Researcher: The target is a SnoaL-like domain-containing protein from Actinomycetes. Its site is a largely helical surface with adjoining strands and loops, and the binder is a nanobody.

Target sequence: MTTTTRTDLEIVSGLYEAFGVRDLDTIRAAIAPDFTMTQTDRLPWGGTHRGPDGFFGFLGTLLSHLEPTLEIEALYDAGDHIVEVGHTTGTVLAHGNTFRLREIHTWTLRDGLVTSYHVYVDTPAMTAALRGETVTAE

Starting nanobody: QVQLVESGGALVQPGGSLRLSCAASGFTFDGLNIRWYRQAPGKEREWVAGMNTDFGIDSYEDSVKGRFTISRDDARNTVYLQMNSLKPEDTAVYYCNVGKNRNYWGQGTQVTVSS

This is the structural model for those sequences.
Amino acid sequence: MTTTTRTDLEIVSGLYEAFGVRDLDTIRAAIAPDFTMTQTDRLPWGGTHRGPDGFFGFLGTLLSHLEPTLEIEALYDAGDHIVEVGHTTGTVLAHGNTFRLREIHTWTLRDGLVTSYHVYVDTPAMTAALRGETVTAE
Amino acid sequence: QVQLVESGGALVQPGGSLRLSCAASGFTFDGLNIRWYRQAPGKEREWVAGMNTDFGIDSYEDSVKGRFTISRDDARNTVYLQMNSLKPEDTAVYYCNVGKNRNYWGQGTQVTVSS
């Protein structure tokens, strides 16, 4: 049996897989032109980012501050959103300290393309990590 | 011995261009994150640009995007920051930083943008 229809859940799962193998072309192709993403502007990579170029600008800035690994614990189809729950772990590049913090990602899609992406992390703990503290937060 | 040495800082008029160099000895840049920072008098050191060699992504702080370009020359074991359309606000000591598990800093090179 062959299916050509992918659920929003399958599309988002595929994006995490593409990131893991550094297939940035697949990621770019999945992002709608009117895409927006946000994270608090209290973080160096935060603010509002638009379009595929905005996404990769966000990613590049984040990767200039952190060497992170995403530990996905669950991926839910919540109807209006796809929700990822897990931890972000890694090293702060400027200081060499480590972190392991709760994070949540939310995604929206339209016609198989990602239209929004929001990133939530324990911001006080991440700010402490960026100052050089080793942090763990649930 | 592991060293990073920045060079190329100068006095330049607004609108001018400079290319900064960061030469590494004792290691190669492969698999490392390379970053440029700057510190203006009385200000905290701020991130300017980065090159993630593992992902192949370059990144820039908003105020320099479109004007600055990070690049590298593996034959010379050197990373560059090309700075175009320079503004007085770009005046700072520029630092090269390289790290993954260990964190190496150069001593800095002064860039001054003034009439």
């Amino acid at each position: 049996m062959t299916t050509t229809t992918r659920t929003d859940l399958e599309i988002v799962s595929g994006l995490y897989e593409a990131f893991g193998v550094r297939d940035l072309d697949t990621i770019r192709a999945a992002i709608a032109p009117d895409f927006t993403m946000t994270q608090t502007d209290r973080l160096p990579w935060g603010g509002t980012h638009r379009g595929p170029d905005g996404f990769f600008g966000f990613l590049g800035t984040l990767l200039s501050h952190l060497e992170p690994t995403l530990e996905i614990e669950a991926l839910y189809d919540a109807g209006d959103h796809i929700v990822e729950v897990g931890h972000t772990t890694g090293t702060v590049l400027a200081h060499g300290n480590t972190f392991r913090l709760r994070e949540i990602h939310t995604w929206t899609l339209r016609d198989g393309l990602v239209t929004s992406y929001h990133v939530y992390v324990d911001t006080p703990a991440m700010t402490a990590a960026l100052r050089g503290e080793t942090v763990t937060a649930e | 011995q592991v060293q990073l040495v920045e060079s190329g800082g100068a006095l330049v008029q607004p609108g001018g261009s400079l290319r900064l160099s960061c030469a590494a000895s004792g290691f190669t840049f492969d698999g490392l994150n390379i970053r440029w920072y700057r510190q203006a008098p009385g200000k905290e050191r701020e991130w300017v640009a980065g090159m993630n060699t593992d992902f192949g992504i370059d990144s820039y702080e908003d105020s320099v995007k479109g004007r600055f370009t990070i690049s590298r020359d593996d034959a010379r074991n050197t990373v560059y920051l090309q700075m175009n359309s320079l503004k007085p606000e770009d005046t700072a000591v520029y630092y090269c930083n390289v790290g993954k598990n260990r964190n190496y800093w150069g001593q800095g090179t002064q860039v001054t943008v003034s009439s």

How do they meet?

Modeller: All structures and binding effects here are computed predictions, not laboratory measurements. Numbering is sequential along each chain, with no antibody scheme. The binder's CDR2 loop lies against target Phe19, Arg22, Leu24 and the helix around Leu63, which binder framework residue Trp47 also touches. CDR1 and CDR3 reach the target's Leu93 loop.

Researcher: What does Ser59Thr+Lys100Ser do to the binder?

Modeller: Predicted binding is much weaker than for the starting design, which remains our reference. In CDR2, Ser59 hydrogen-bonds to target Ser64 and the Gly60 backbone, while Lys100 in CDR3 only grazes target Glu67. The variant has no reliable pose. Threonine's extra methyl may crowd the helix, but either mutation could be responsible.

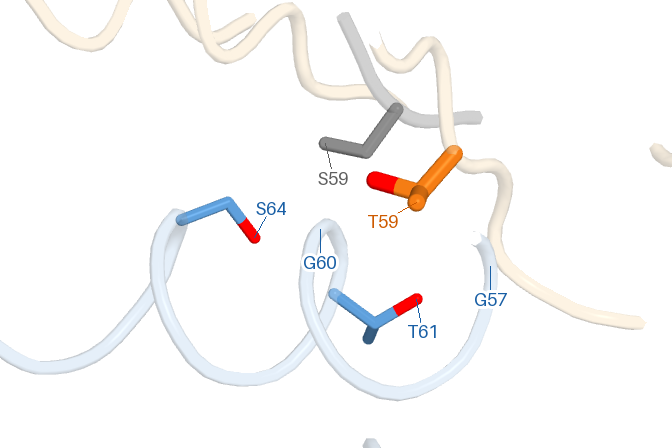
Ser59Thr beside target Gly60, Thr61 and Ser64, with the old side chain gray, the new one orange and target residues blue. Dashes in these pictures mark polar contacts in a single prediction; the text counts only contacts that most of the models share.

Researcher: And Ser59Glu+Asn103Leu?

Modeller: This pair also gives far weaker predicted binding. Glutamate puts a long, charged side chain where serine fits against target Gly60. In CDR3, leucine removes the amide of Asn103, a residue that hydrogen-bonds to the backbone of target Leu93 and Ala94. Both changes could be costly, but no dependable complex emerges to show how.

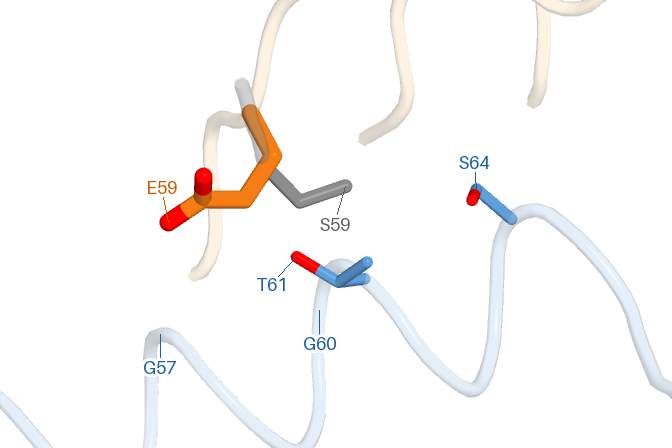
Ser59Glu with target Gly60, Thr61 and Ser64.

Researcher: What about Gly99Ile in CDR3?

Modeller: Predicted binding becomes much weaker. The glycine just brushes target Leu93, and the isoleucine variant cannot be placed with confidence. A side chain that branches right beside the backbone may not suit this part of the loop.

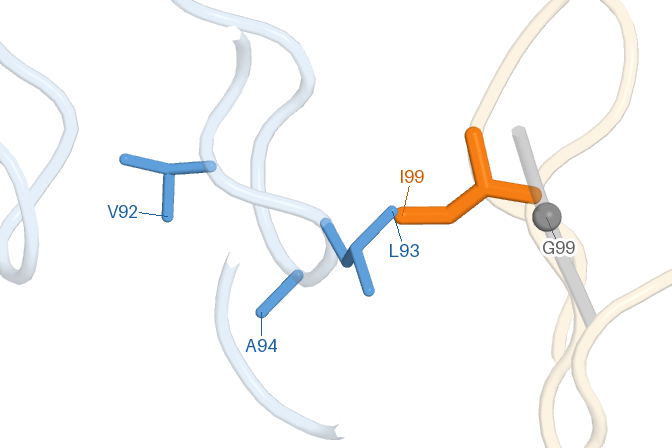
Gly99Ile laid onto the reference pose, near target Val92, Leu93 and Ala94.

Researcher: How does Phe55Asp in CDR2 fare?

Modeller: It is far weaker in predicted binding, with no clear pose. The phenylalanine ring rests against target Phe19, Arg22 and Leu63. Aspartate could in principle pair with the arginine, but it probably leaves the two hydrophobic residues uncovered, and burying a charge beside them is costly.

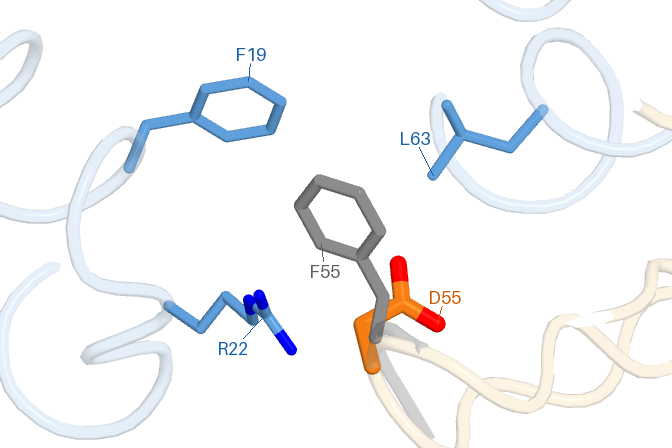
Phe55Asp overlaid on the reference pose, with target Phe19, Arg22 and Leu63.

Researcher: What comes of Asn52Arg+Ile57Val, both in CDR2?

Modeller: Much weaker predicted binding. Binder Asn52 touches target Leu63, and Ile57 covers target Leu24, Leu59 and Gly60. Arginine adds bulk and charge, while valine trims the hydrophobic surface. The variant's placement is uncertain, and the two effects cannot be separated.

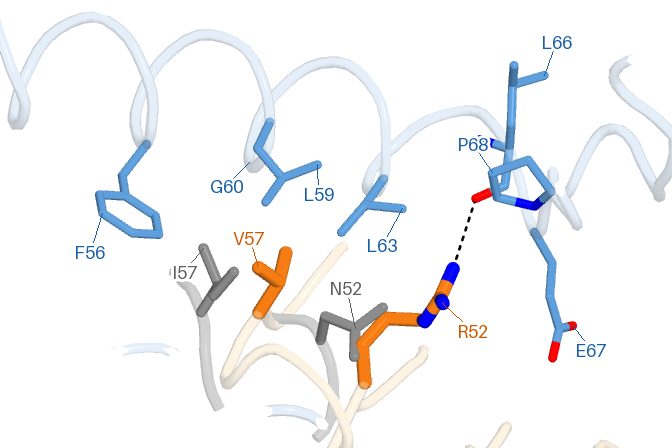
Asn52Arg+Ile57Val with target Leu59, Gly60, Leu63 and Glu67.

Researcher: And Arg35Lys in CDR1?

Modeller: Predicted binding weakens sharply. Arg35 lies against target Ser64 and Leu93, and with lysine there is no trustworthy pose. Since the positive charge is retained, arginine's reach or its flat guanidinium group is probably what matters.

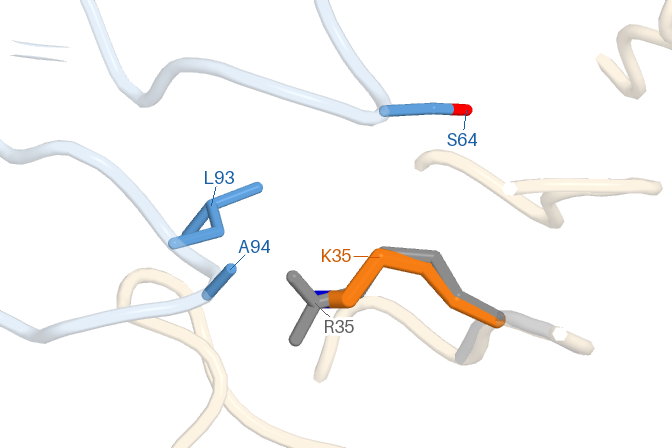
Arg35Lys superimposed on the reference pose, beside target Ser64, Leu93 and Ala94.

Researcher: What does Phe55Trp do?

Modeller: Predicted binding is stronger, and this variant becomes the reference. Tryptophan keeps the contacts with target Phe19, Arg22 and Leu63 and extends to Leu24 and Leu59. The larger ring appears to cover this hydrophobic patch more fully. Next door, binder Asp54 now presses against target Arg22 as well as forming a salt bridge with it.

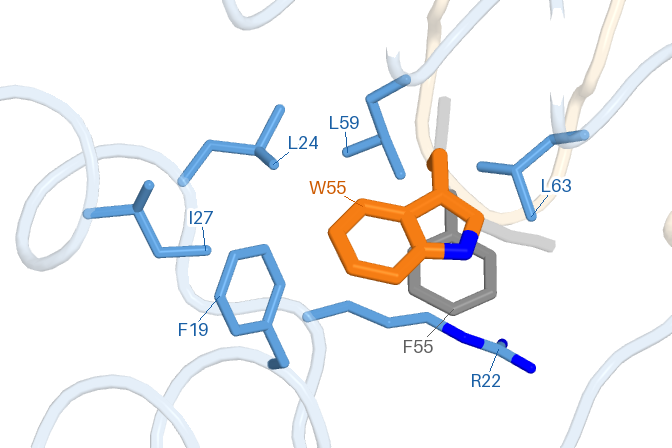
Phe55Trp among target Phe19, Arg22, Leu24, Leu59 and Leu63.

Researcher: How about Gly50Asn+Asp54Glu in CDR2?

Modeller: Against the new reference, predicted binding is far weaker. Binder Gly50 skims target Ser64, so asparagine may lack room. Glutamate keeps the charge of Asp54, but its extra length could disturb the fit with target Arg22. Without a credible pose, either explanation stays open.

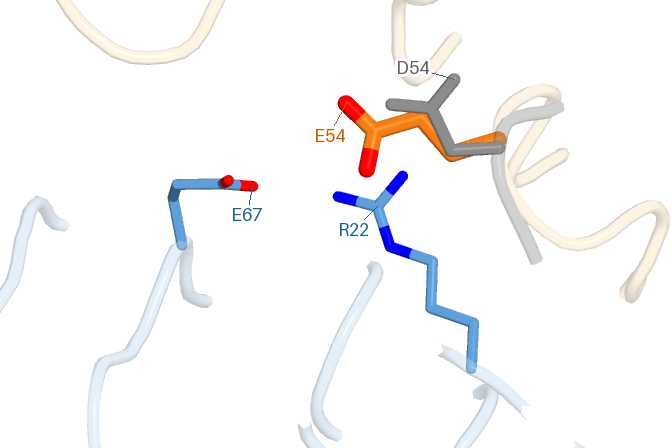
Asp54Glu laid onto the reference pose, with target Arg22 and Glu67.

Researcher: What happens with Gly99Met?

Modeller: Predicted binding is essentially unchanged, so the reference keeps glycine. Methionine turns a glancing touch on target Leu93 into real packing. Binder Asn33 also gains a hydrogen bond to the target Leu63 backbone, and binder Ile57 a contact with target Leu24, yet these bring no net benefit. That unbranched methionine is tolerated suggests isoleucine's problem here is shape.

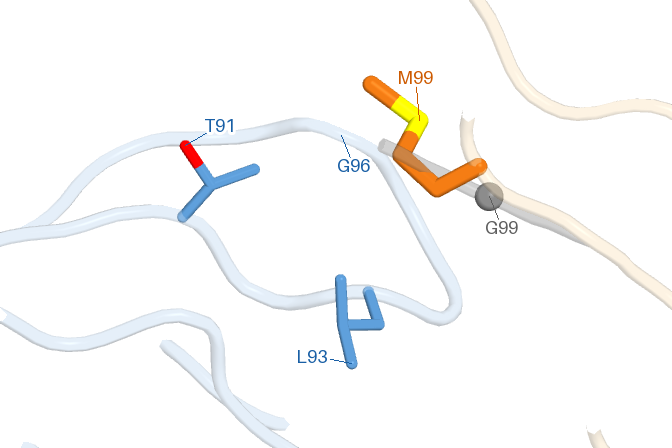
Gly99Met near target Thr91, Leu93 and Gly96.

Researcher: And Trp55Gln?

Modeller: That leaves predicted binding much weaker and the pose unresolved. Glutamine can donate a hydrogen bond, as tryptophan can, but it presumably cannot replace the broad ring spread over target Phe19, Leu24, Leu59 and Leu63.

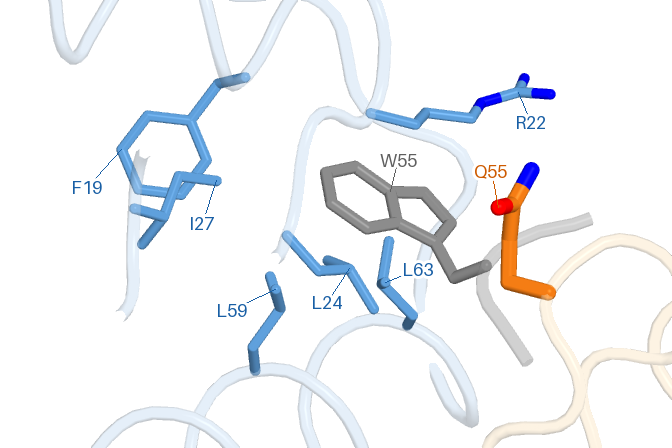
Trp55Gln overlaid on the reference pose, among target Phe19, Arg22, Leu24, Leu59 and Leu63.

Researcher: What is the effect of Ile57Phe?

Modeller: Predicted binding is weaker. In the reference, Ile57 touches target Leu59 and Gly60. Phenylalanine adds target Leu24, but the nanobody shifts, and binder Asn33, Arg35 and Trp47 lose their packing with target Leu93, Ser64 and His65, respectively. The ring seems to gain a local contact at the expense of the wider fit.

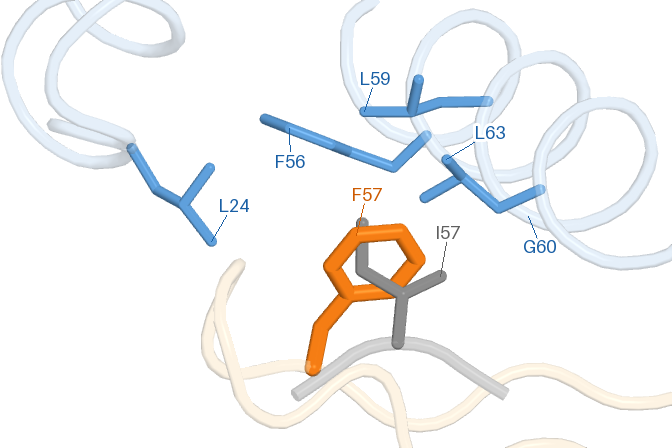
Ile57Phe with target Leu24, Phe56, Leu59 and Gly60.

Researcher: What about Asn33Tyr in CDR1?

Modeller: The variant has far weaker predicted binding. In the reference, Asn33 hydrogen-bonds to target Glu67 and sits against target Leu93. With tyrosine no convincing pose appears, perhaps because the ring is too large and carries its hydroxyl too far out to preserve that bond.

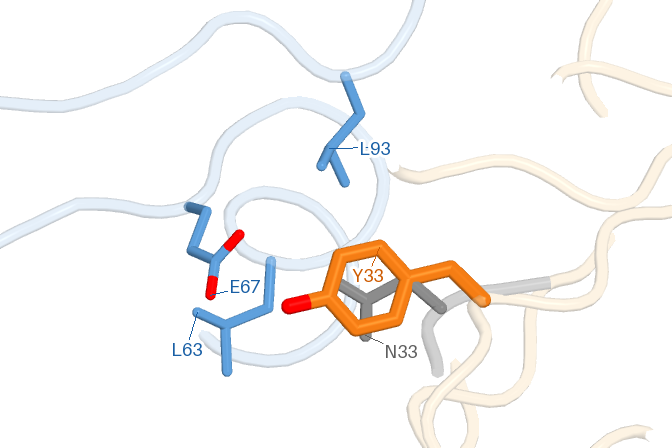
Asn33Tyr beside target Leu63, Glu67 and Leu93.

Researcher: And Ile57Leu?

Modeller: It gives stronger predicted binding and joins Trp55 in the reference. Leucine retains target Leu59 and Gly60 and also reaches target Phe56. It is the same size as isoleucine but branches farther from the backbone, which likely fits the helix better without phenylalanine's bulk.

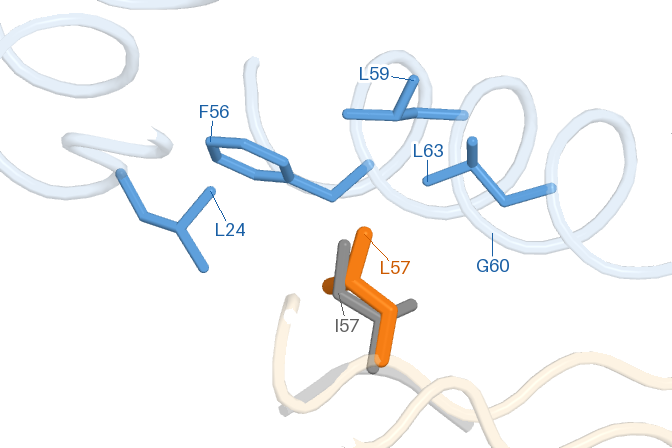
Ile57Leu with target Leu24, Phe56, Leu59 and Gly60.

Researcher: How does Trp55Arg compare?

Modeller: Predicted binding is much weaker, and no pose is well supported. The mutation removes the ring from target Phe19 and the surrounding leucines and would bring a positive charge close to target Arg22. Like aspartate and glutamine, it suggests that this position needs a large, mostly nonpolar surface.

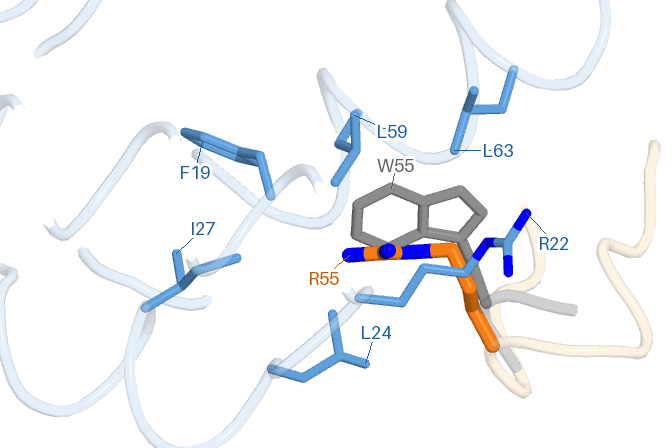
Trp55Arg superimposed on the reference pose, among target Phe19, Arg22, Leu24, Leu59 and Leu63.

Researcher: What does Thr53Ser+Asn103Ser do?

Modeller: Predicted binding grows stronger, and both mutations enter the reference. Position 53 in CDR2 has no persistent target contact before or after. Binder Asn103 by now hydrogen-bonds only to the backbone of target Leu93, whereas serine bonds to that of Ala94 too.

Elsewhere, binder Asn52 gains packing with target Leu63, and Trp55 with target Ile27. However, binder Asn33 loses its contact with target Leu93, and Asp54 gives up its salt bridge to target Arg22 and sits near the like-charged target Glu67. The gains apparently outweigh the losses, though neither mutation can be credited alone.

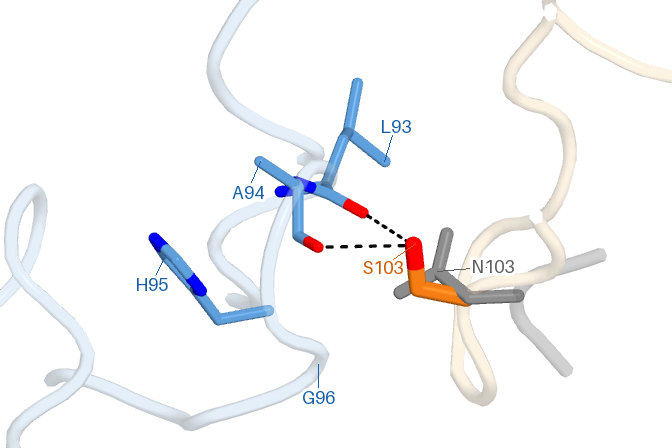
Asn103Ser beside target Leu93, Ala94, His95 and Gly96.

Researcher: And Ser103Asp?

Modeller: Predicted binding turns far weaker. Serine's hydrogen bonds to target Leu93 and Ala94 disappear, and aspartate makes no lasting contact. A likely reason is that backbone carbonyls need a donor, which serine and asparagine offer and a carboxylate does not. Binder Asp54 is no longer close to target Glu67, but that does not compensate.

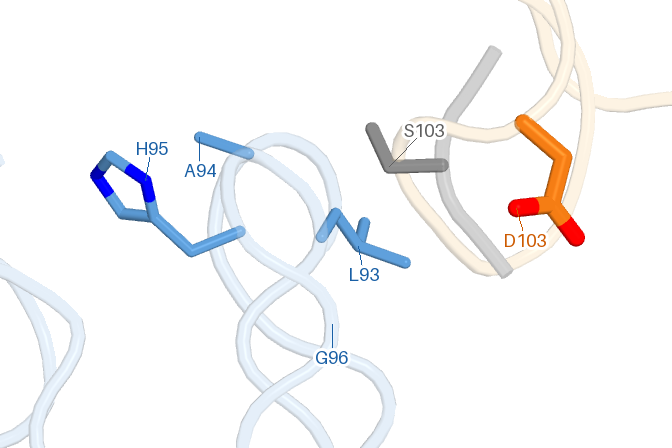
Ser103Asp beside target Leu93, Ala94, His95 and Gly96.

Researcher: What about Lys100Val?

Modeller: Predicted binding stays about level, so lysine remains. Lys100 rests against target Glu67, and valine keeps that contact while adding target Thr91 and Leu93. The extra packing may simply offset the loss of a positive charge near the glutamate.

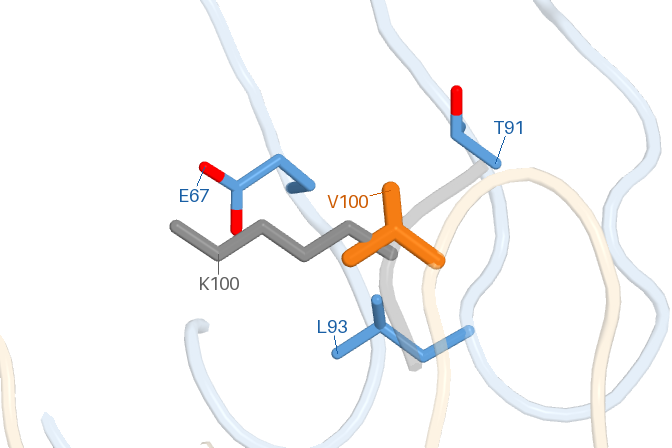
Lys100Val with target Glu67, Thr91 and Leu93.

Researcher: Which design is best overall?

Modeller: The one carrying Thr53Ser+Phe55Trp+Ile57Leu+Asn103Ser. Its predicted binding is far stronger than the starting nanobody's, and its interface is modelled with confidence.

Final sequence: QVQLVESGGALVQPGGSLRLSCAASGFTFDGLNIRWYRQAPGKEREWVAGMNSDWGLDSYEDSVKGRFTISRDDARNTVYLQMNSLKPEDTAVYYCNVGKNRSYWGQGTQVTVSS

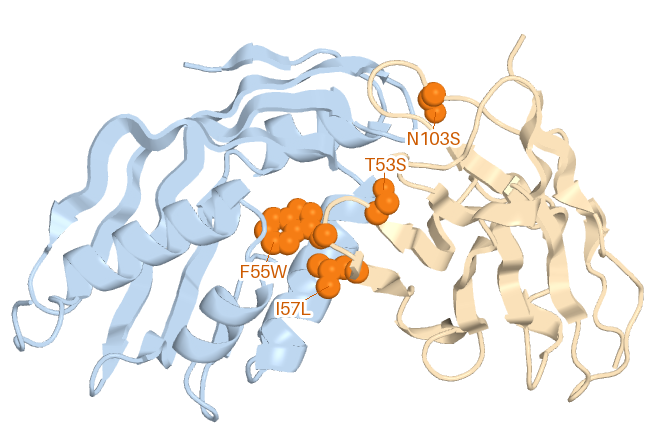
The whole final complex, with the target pale blue, the binder pale orange and side chains that differ from the start as orange spheres.

Researcher: What does this target want from a binder?

Modeller: The predictions favor hydrophobic packing from CDR2, with small polar residues bonding to the target's backbone. Binder position 55 does best with a large aromatic, tryptophan, spanning target Phe19, Arg22, Leu24, Ile27, Leu59 and Leu63. Position 57 prefers a medium aliphatic side chain, leucine, against target Phe56, Leu59 and Gly60. Binder Ser59 hydrogen-bonds to the helix at target Gly60 and Ser64, and a small donor at 103 suits the backbone of target Leu93 and Ala94.

Around these, the best design keeps binder Arg35 against target Ser64 and Leu93, Asn52 against target Leu63 and Asp54 against target Arg22. The framework contributes too, with Trp47 on target Thr61, Ser64 and His65, and Trp105 on target Ala94.

On the binder, the predictions argue against polar or charged replacements at 55, phenylalanine at 57, tyrosine at 33, lysine at 35, isoleucine at 99 and aspartate at 103. Mutations at 50, 52, 54 and 59 appear only in unfavorable pairs, so caution there is less certain. Extra packing from methionine at 99 or valine at 100 is tolerated, but leaves predicted binding about the same.